# A minibinder against an adipose-secreted signaling protein

A phenylalanine on a short helix marked one end of the binding site on the target, an adipose-secreted signaling protein from Hymenoptera. From there the site crossed several strands to loops bearing another phenylalanine and lysines. All structures and binding changes described here were computed, not measured.

Target sequence: MGDKEHHVHFSGGSGLTFNNIMIQPQRHGFLDAHLGFLQLHHRYHMEFSIPWNTCIHNENKTKPAAVIEDTGNPNCKIIDFTVEKDDLKLKVELLAYQEFLKEAVRVKCCESGAPLTVTLKARVLGKDKGTPVLKNGVRSIAIEADDDDDLSD

Starting binder, 66 residues: GESSREIFRRLLEQYRPRMSARALELMRREGEKLARQYPNLAEGDVAFEAGVFYMQANQQAEEENQ

Backbone model:
Amino acid sequence: MGDKEHHVHFSGGSGLTFNNIMIQPQRHGFLDAHLGFLQLHHRYHMEFSIPWNTCIHNENKTKPAAVIEDTGNPNCKIIDFTVEKDDLKLKVELLAYQEFLKEAVRVKCCESGAPLTVTLKARVLGKDKGTPVLKNGVRSIAIEADDDDDLSD
Amino acid sequence: GESSREIFRRLLEQYRPRMSARALELMRREGEKLARQYPNLAEGDVAFEAGVFYMQANQQAEEENQ
């Protein structure tokens, strides 16, 4: 029995895995990112890494690897990405506009043309539920005004 | 009505047959943290996080066992 315990976390919180955005493969080219709870009408930036080798076949790349595919979705878009070793690091902007969020972003592998779709999933708590504790890499950057829809009154 | 803690504990029993003792301990701890922070969640909100905790707990327990 190899009884080697080398579980080392660099997180200062309550267990590294549970406070991180969980990336769950669904099928080839499709991943879910589980964001936990967000607050209604907040606009967020979030950063996370996805496995490079799951969606893109070039593991030893020396050239540009991916392009962002614009979905035209004003509530969710990739705002930056970095390709590192075996990972694609994404920065995404997301507006928490409804109770359950299921928003897709897409990149395409330049070498193979293969698309990668990441579906961001979250539950949104109303203003009266307090401030949710956010996953590592998630930050609120703005609160959208509720009365933008009422300006004509 | 059911508190978040009561909902989570009920859901946890549904997951128990598919979990090692270590994974179950990890999931239970995360559920207690959730319930302390959000005592009044709807069942759908608790279930959403429980599913994620389940996957994470199994992964963590497997990593510890290697």

Binder helices 2 and 3 surrounded that helical residue, target Phe18. Helix 3 also lay across the target's strands, while the loop preceding it met target Phe37 and Leu125. Each variant was made from, and compared with, the working design, the best one up to that point.

## Helix 3 and the preceding loop

Scoring E49K suggested much poorer binding to the target. Binder Glu49, in helix 3, had rested against target Phe37 and formed a salt bridge with target Lys135. The variant had no reliable placement, plausibly because the new lysine set one positive charge against another.

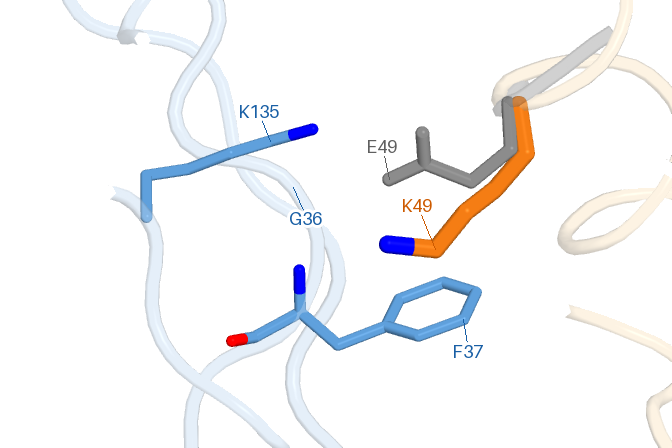
E49K, laid onto the earlier design's pose near target Gly36, Phe37 and Lys135, with the old side chain gray, the new one orange and target residues blue. Here and below, any dashes link polar atoms that lie close in one sampled model; a bond that most other predictions lack is treated as absent in the text.

The predicted grip of the V52T and A57E variant loosened sharply, and its position became uncertain. In helix 3, Val52 had contacted target Met22 and His34, and Ala57 had touched target Phe18. Both edits put polar groups into nonpolar packing, so either could have been responsible.

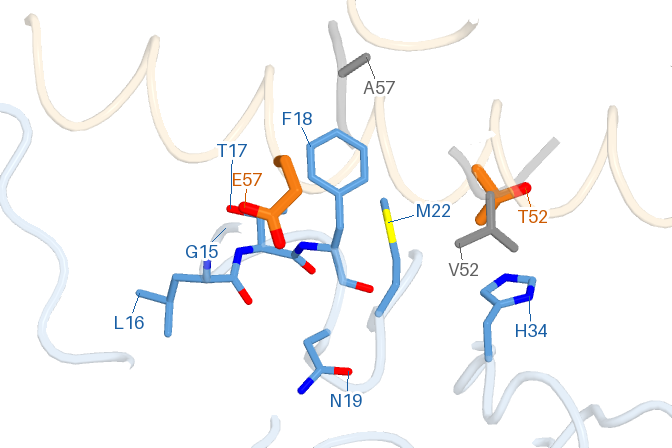
V52T and A57E, laid onto the earlier design's pose near target Phe18, Met22 and His34.

Together, Y38F, L41I and Q56M presumably made the binder far inferior to the working design. The binder's loop residues Tyr38 and Leu41 had covered target Phe37 and Leu125. Tyr38 had also hydrogen-bonded to the backbone of target Val133, and Gln56 in helix 3 to that of target Thr17. No dependable pose emerged, perhaps reflecting the removal of polar groups or the altered branching at position 41.

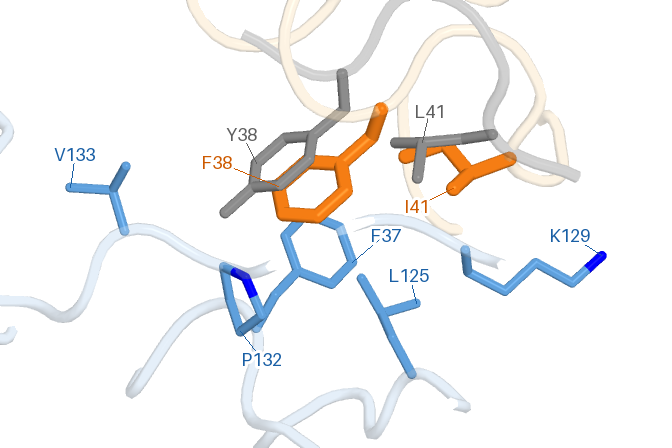
Y38F and L41I beside target Phe37, Leu125, Pro132 and Val133.

Scoring L41Y, F48M and M55S pointed to much weaker binding, with no settled pose. Binder Phe48, in helix 3, had lain over target Gly36, Phe100, Ala122 and Arg123, and binder Met55 against target Met22 and Gln24. The variant lost a flat ring, shortened a nonpolar side chain and enlarged loop position 41, and these effects could not be separated.

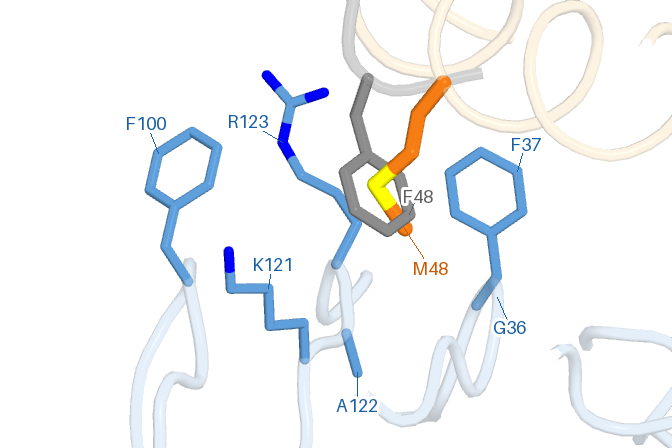
F48M beside target Gly36, Phe100, Ala122 and Arg123.

With L34M, Y38W and V52I, the modelled grip slackened greatly. Leu34 in helix 2 had only grazed target Phe37, whereas binder Tyr38 and Val52 had been well seated. Although the edits preserved hydrophobic character, the binder could not be placed with confidence, so the larger tryptophan or isoleucine may have crowded the interface.

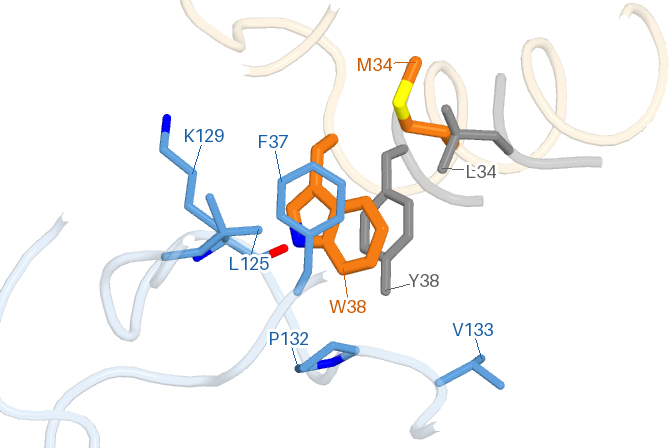
Y38W and L34M near target Phe37, Leu125 and Pro132.

## The strand-facing surface and the binder's exterior

In terms of predicted binding, R9E with M55L made the binder far superior to the working design. Position 9, in helix 1, had no lasting target contact before or after. Binder Leu55 met target Met22 and Gln24 as methionine had, and binder Asp45 gained packing against target Leu125. Leucine's lower flexibility or the change in surface charge may have helped, but the contacts did not explain so large a gain. Both edits were carried forward.

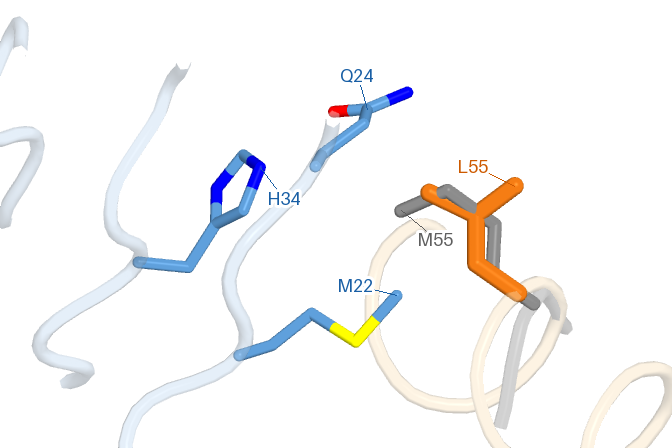
M55L beside target Met22, Gln24 and His34.

Scoring F48L, F53K and Q56L indicated far poorer binding and left the pose unresolved. In helix 3, Phe48 had spanned target Gly36, Phe100 and Lys121 to Arg123, Phe53 had brushed target Phe18, and Gln56 had lain against target Phe18 and Met22. Removing aromatic rings and adding a charge near target Phe18 could have disturbed both regions.

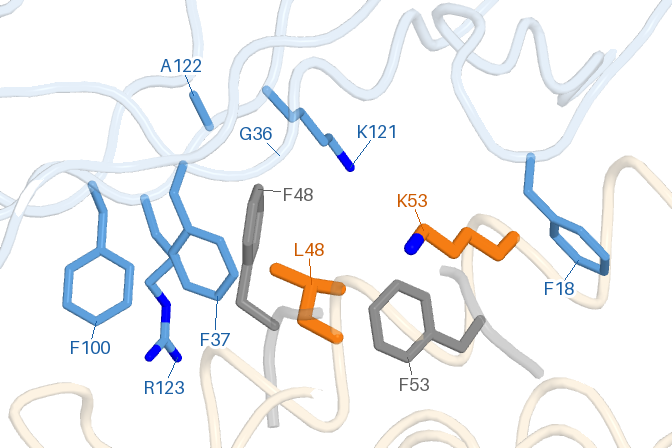
F48L and F53K near target Phe18, Gly36, Phe100 and Arg123.

The computed grip of the G1N, R28E and A42S variant tightened. Neither the binder's N-terminus nor position 28 in helix 2 held a steady contact. In the loop, Ser42 lightly touched target Arg123 as well as target Lys129, which alanine had already skimmed. Binder Leu41 gained packing on target Lys129, and binder Gln56 a hydrogen bond to the backbone of target Phe18. A more polar, less positive binder may have suited this basic patch, although no edit was tested alone. All three entered the working design.

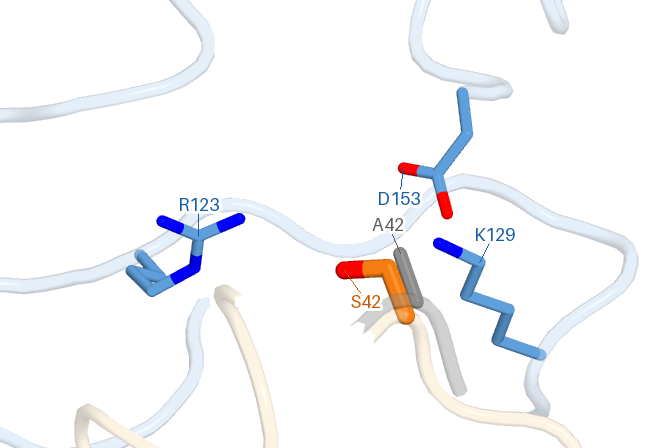
A42S near target Arg123 and Lys129.

## Around target Arg123, Phe18 and Met22

D45N, F48Q and N58T, all in helix 3, presumably left the binder much weaker than the working design. Asn45 stayed against target Phe37 but lacked the aspartate's salt bridges to target Arg123 and Lys129. Gln48 merely skimmed target Leu35 and Gly36, and position 58 remained out of contact. The pose shifted, and binder Glu30, Gln37 and Tyr38 also lost contacts, consistent with the joint removal of a charged and an aromatic anchor.

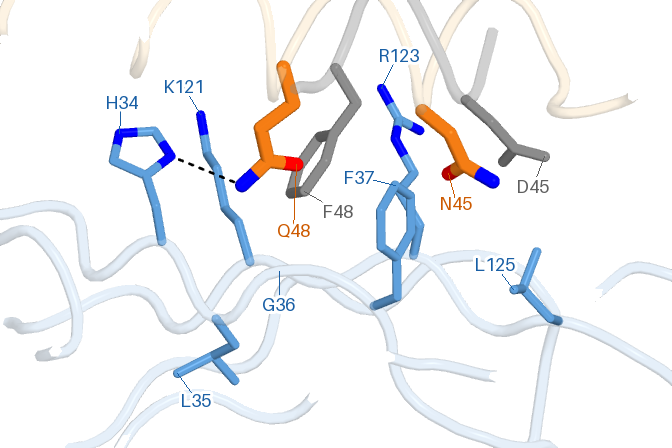
F48Q and D45N near target Gly36, Phe37 and Arg123.

Scoring E30K alone suggested much poorer binding. Glu30 in helix 2 had packed against target Phe18, and with lysine the binder had no convincing position. No salt bridge to the target had been at stake, so the contacts left the size of the loss unexplained. The reversed charge may have disturbed the binder's own helices.

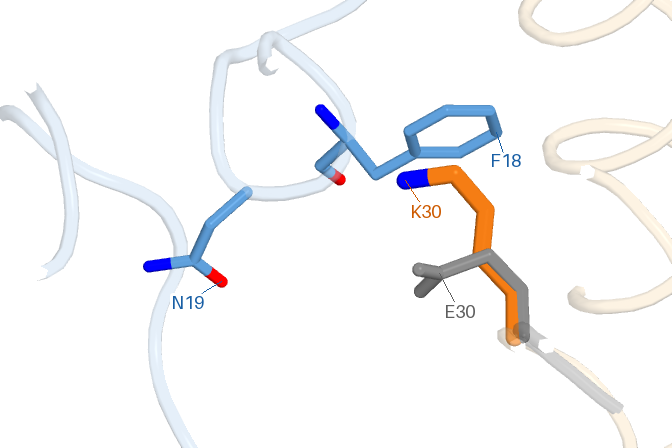
E30K, laid onto the earlier design's pose near target Phe18 and Asn19.

The predicted grip of the V52M variant loosened severely, with no stable placement. Binder Val52 had fitted against target Met22 and His34, and methionine probably needed more room than this spot offered. Together with the variants containing threonine and isoleucine, this suggested a preference for a compact, nonpolar side chain.

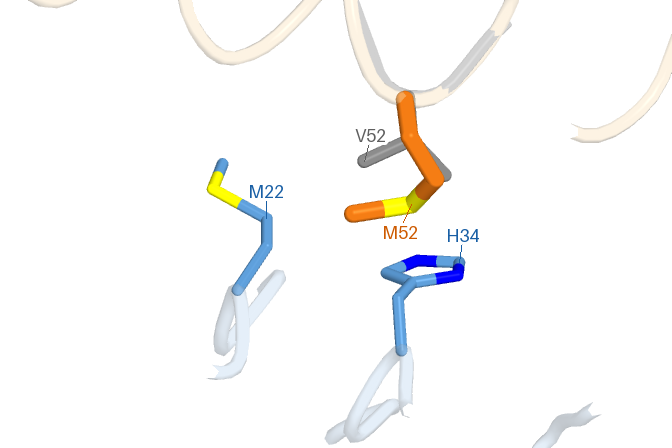
V52M, laid onto the earlier design's pose beside target Met22 and His34.

For binding the target, N40D, F48L and A57R presumably made the binder far inferior, and its pose was indeterminate. Loop residue Asn40 had only just reached target Lys129. Any attraction from aspartate there appeared to be outweighed, whether by losing the binder's Phe48 ring over target Gly36 or by forcing a bulky arginine into Ala57's place beside target Phe18.

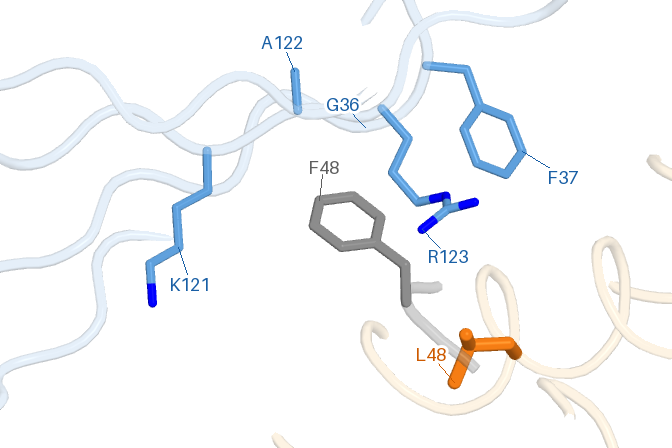
F48L, laid onto the earlier design's pose near target Gly36, Lys121 and Arg123.

## The middle of helix 3 and the interface rim

Scoring G51P suggested better binding. Neither glycine nor proline at this helix 3 position made steady contact with the target. Elsewhere, binder Asn40 gained packing on target Lys129, and binder Asp45 on target Arg123. Binder Leu41 left target Leu125, Glu49 lost its salt bridge to target Lys135, and Gln56 lost its hydrogen bond to target Phe18.

Proline usually disrupts helices, but here it may have restrained or bent the backbone usefully, and the contacts alone did not account for the gain. The result also implied that E49K had done more than remove a salt bridge. G51P was carried forward.

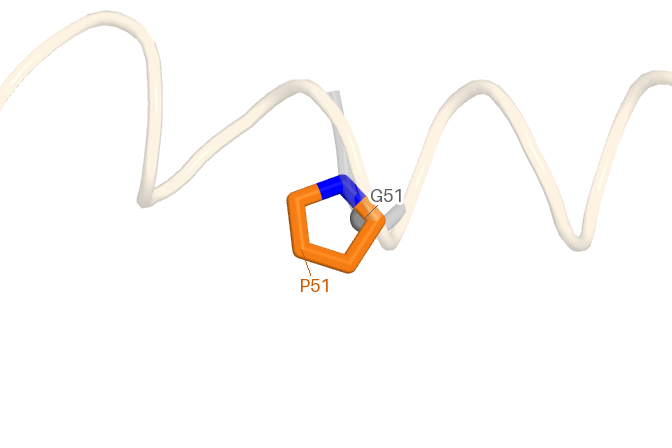
G51P, with no target residue close enough to be drawn.

With F48N and Q60H, the modelled grip weakened greatly. The binder adopted a different pose, in which neither helix 3 residue kept a steady contact. Phe48 had covered the patch around target Gly36 and Phe100, and Gln60 had touched target Ser14. A small amide was probably a poor substitute for the ring, although histidine may have contributed.

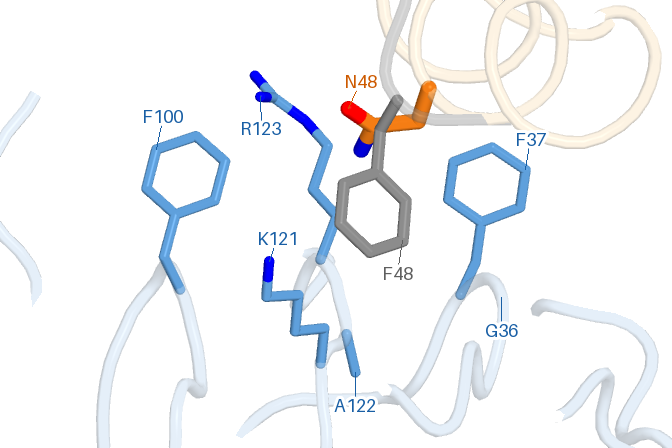
F48N near target Gly36, Phe100 and Arg123.

L55N, Q60E and E63D presumably made the binder inferior to the working design. Binder Asn55 hydrogen-bonded to target Gln24, where leucine had packed. Glu60 gave up target Ser14 for glancing contact with target Thr17 and Phe18, position 63 stayed clear, and binder Ala57 lost its packing on target Phe18. The new hydrogen bond apparently did not repay the packing lost along helix 3.

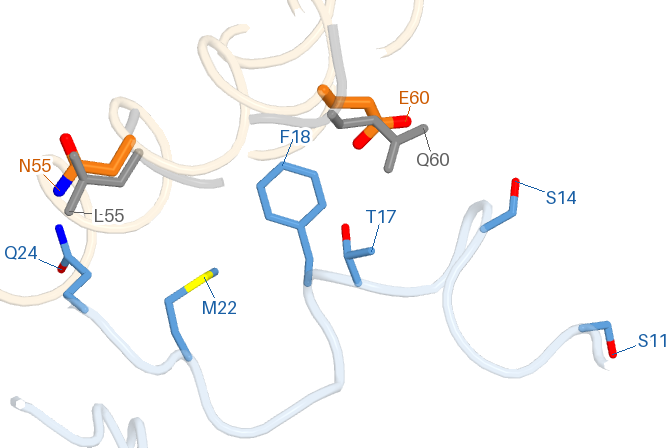
Q60E and L55N near target Ser14, Thr17, Phe18 and Gln24.

Scoring L41F indicated poorer binding. The new ring in the binder's loop kept leucine's contacts with target Phe37 and Lys129 and reached target Leu125, while the salt bridge from binder Glu49 returned. However, binder Asn40 lost its hydrogen bond to the backbone of target Asp128 and its packing on target Lys129, and binder Asp45 came away from target Phe37. The larger side chain seemed to gain contact at its neighbors' expense.

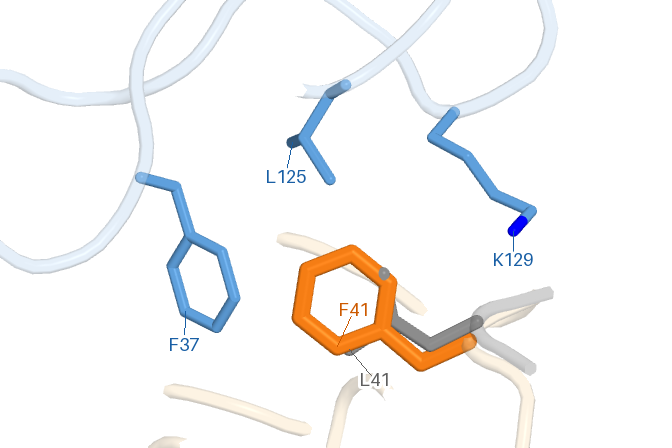
L41F beside target Phe37, Leu125 and Lys129.

The computed grip of the F48V variant loosened drastically, leaving no credible pose. This edit isolated binder position 48 and suggested that hydrophobicity alone was insufficient there. Short, branched valine probably could not span target Gly36, Phe100 and Lys121 to Arg123 as a flat ring did, in line with every other replacement tried.

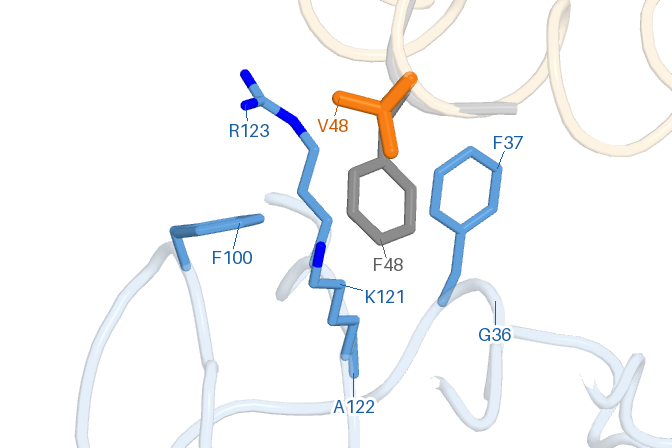
F48V, laid onto the earlier design's pose near target Gly36, Phe100 and Arg123.

In terms of predicted binding, S42D with Q60A left the binder on par with the working design. Asp42 turned the loop's faint contacts with target Arg123 and Lys129 into salt bridges. Binder Ala60 packed on target Phe18 rather than Ser14, binder Gln56 regained its hydrogen bond to the Phe18 backbone, and binder Asp45 left target Leu125. The new bridges may have added little because Asp45 already engaged the same partners, or the edits may have offset each other. Neither was kept.

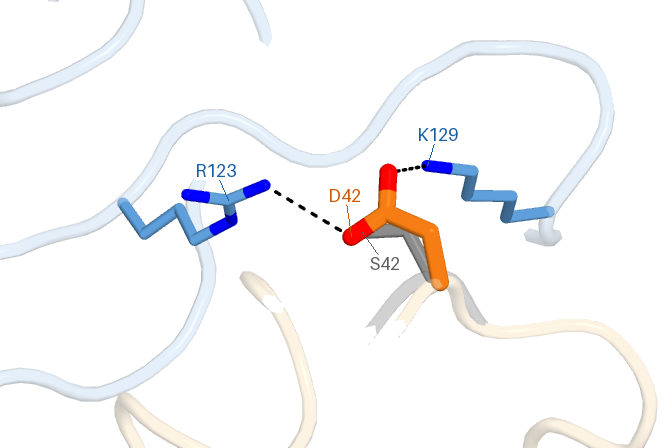
S42D beside target Arg123 and Lys129.

## What the target wants from a binder

The best design overall carried G1N, R9E, R28E, A42S, G51P and M55L. It had a confidently modelled interface and was predicted to bind far better than the starting binder.

Final sequence: NESSREIFERLLEQYRPRMSARALELMEREGEKLARQYPNLSEGDVAFEAPVFYLQANQQAEEENQ

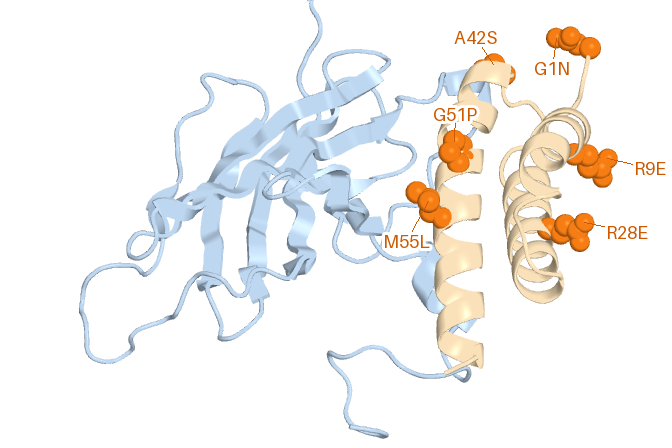
The whole final complex, with the target pale blue, the binder pale orange and the side chains that differ from the start as orange spheres.

The predictions favored phenylalanine at binder position 48, over target Gly36, Phe100 and Arg123, and compact valine at 52, against target Met22 and His34. They preferred leucine to phenylalanine at 41, beside target Phe37, and glutamate to lysine at 30 and 49. Proline at 51 helped without steadily touching the target.

Other preferences rested on combined edits and were less certain. These were aspartate at binder position 45 for target Arg123 and Lys129, leucine at 55 for target Gln24, and tyrosine at 38 for the target's loops. Around target Phe18, the favored designs kept glutamine at 56 and a small alanine at 57.

The predictions argued against replacing the ring at binder position 48, enlarging 41 or 52, or introducing positive charge near target Phe18 or Lys135. They favored preserving the close fit of these positions over adding hydrogen bonds or salt bridges at the rim, which did not reliably improve modelled binding.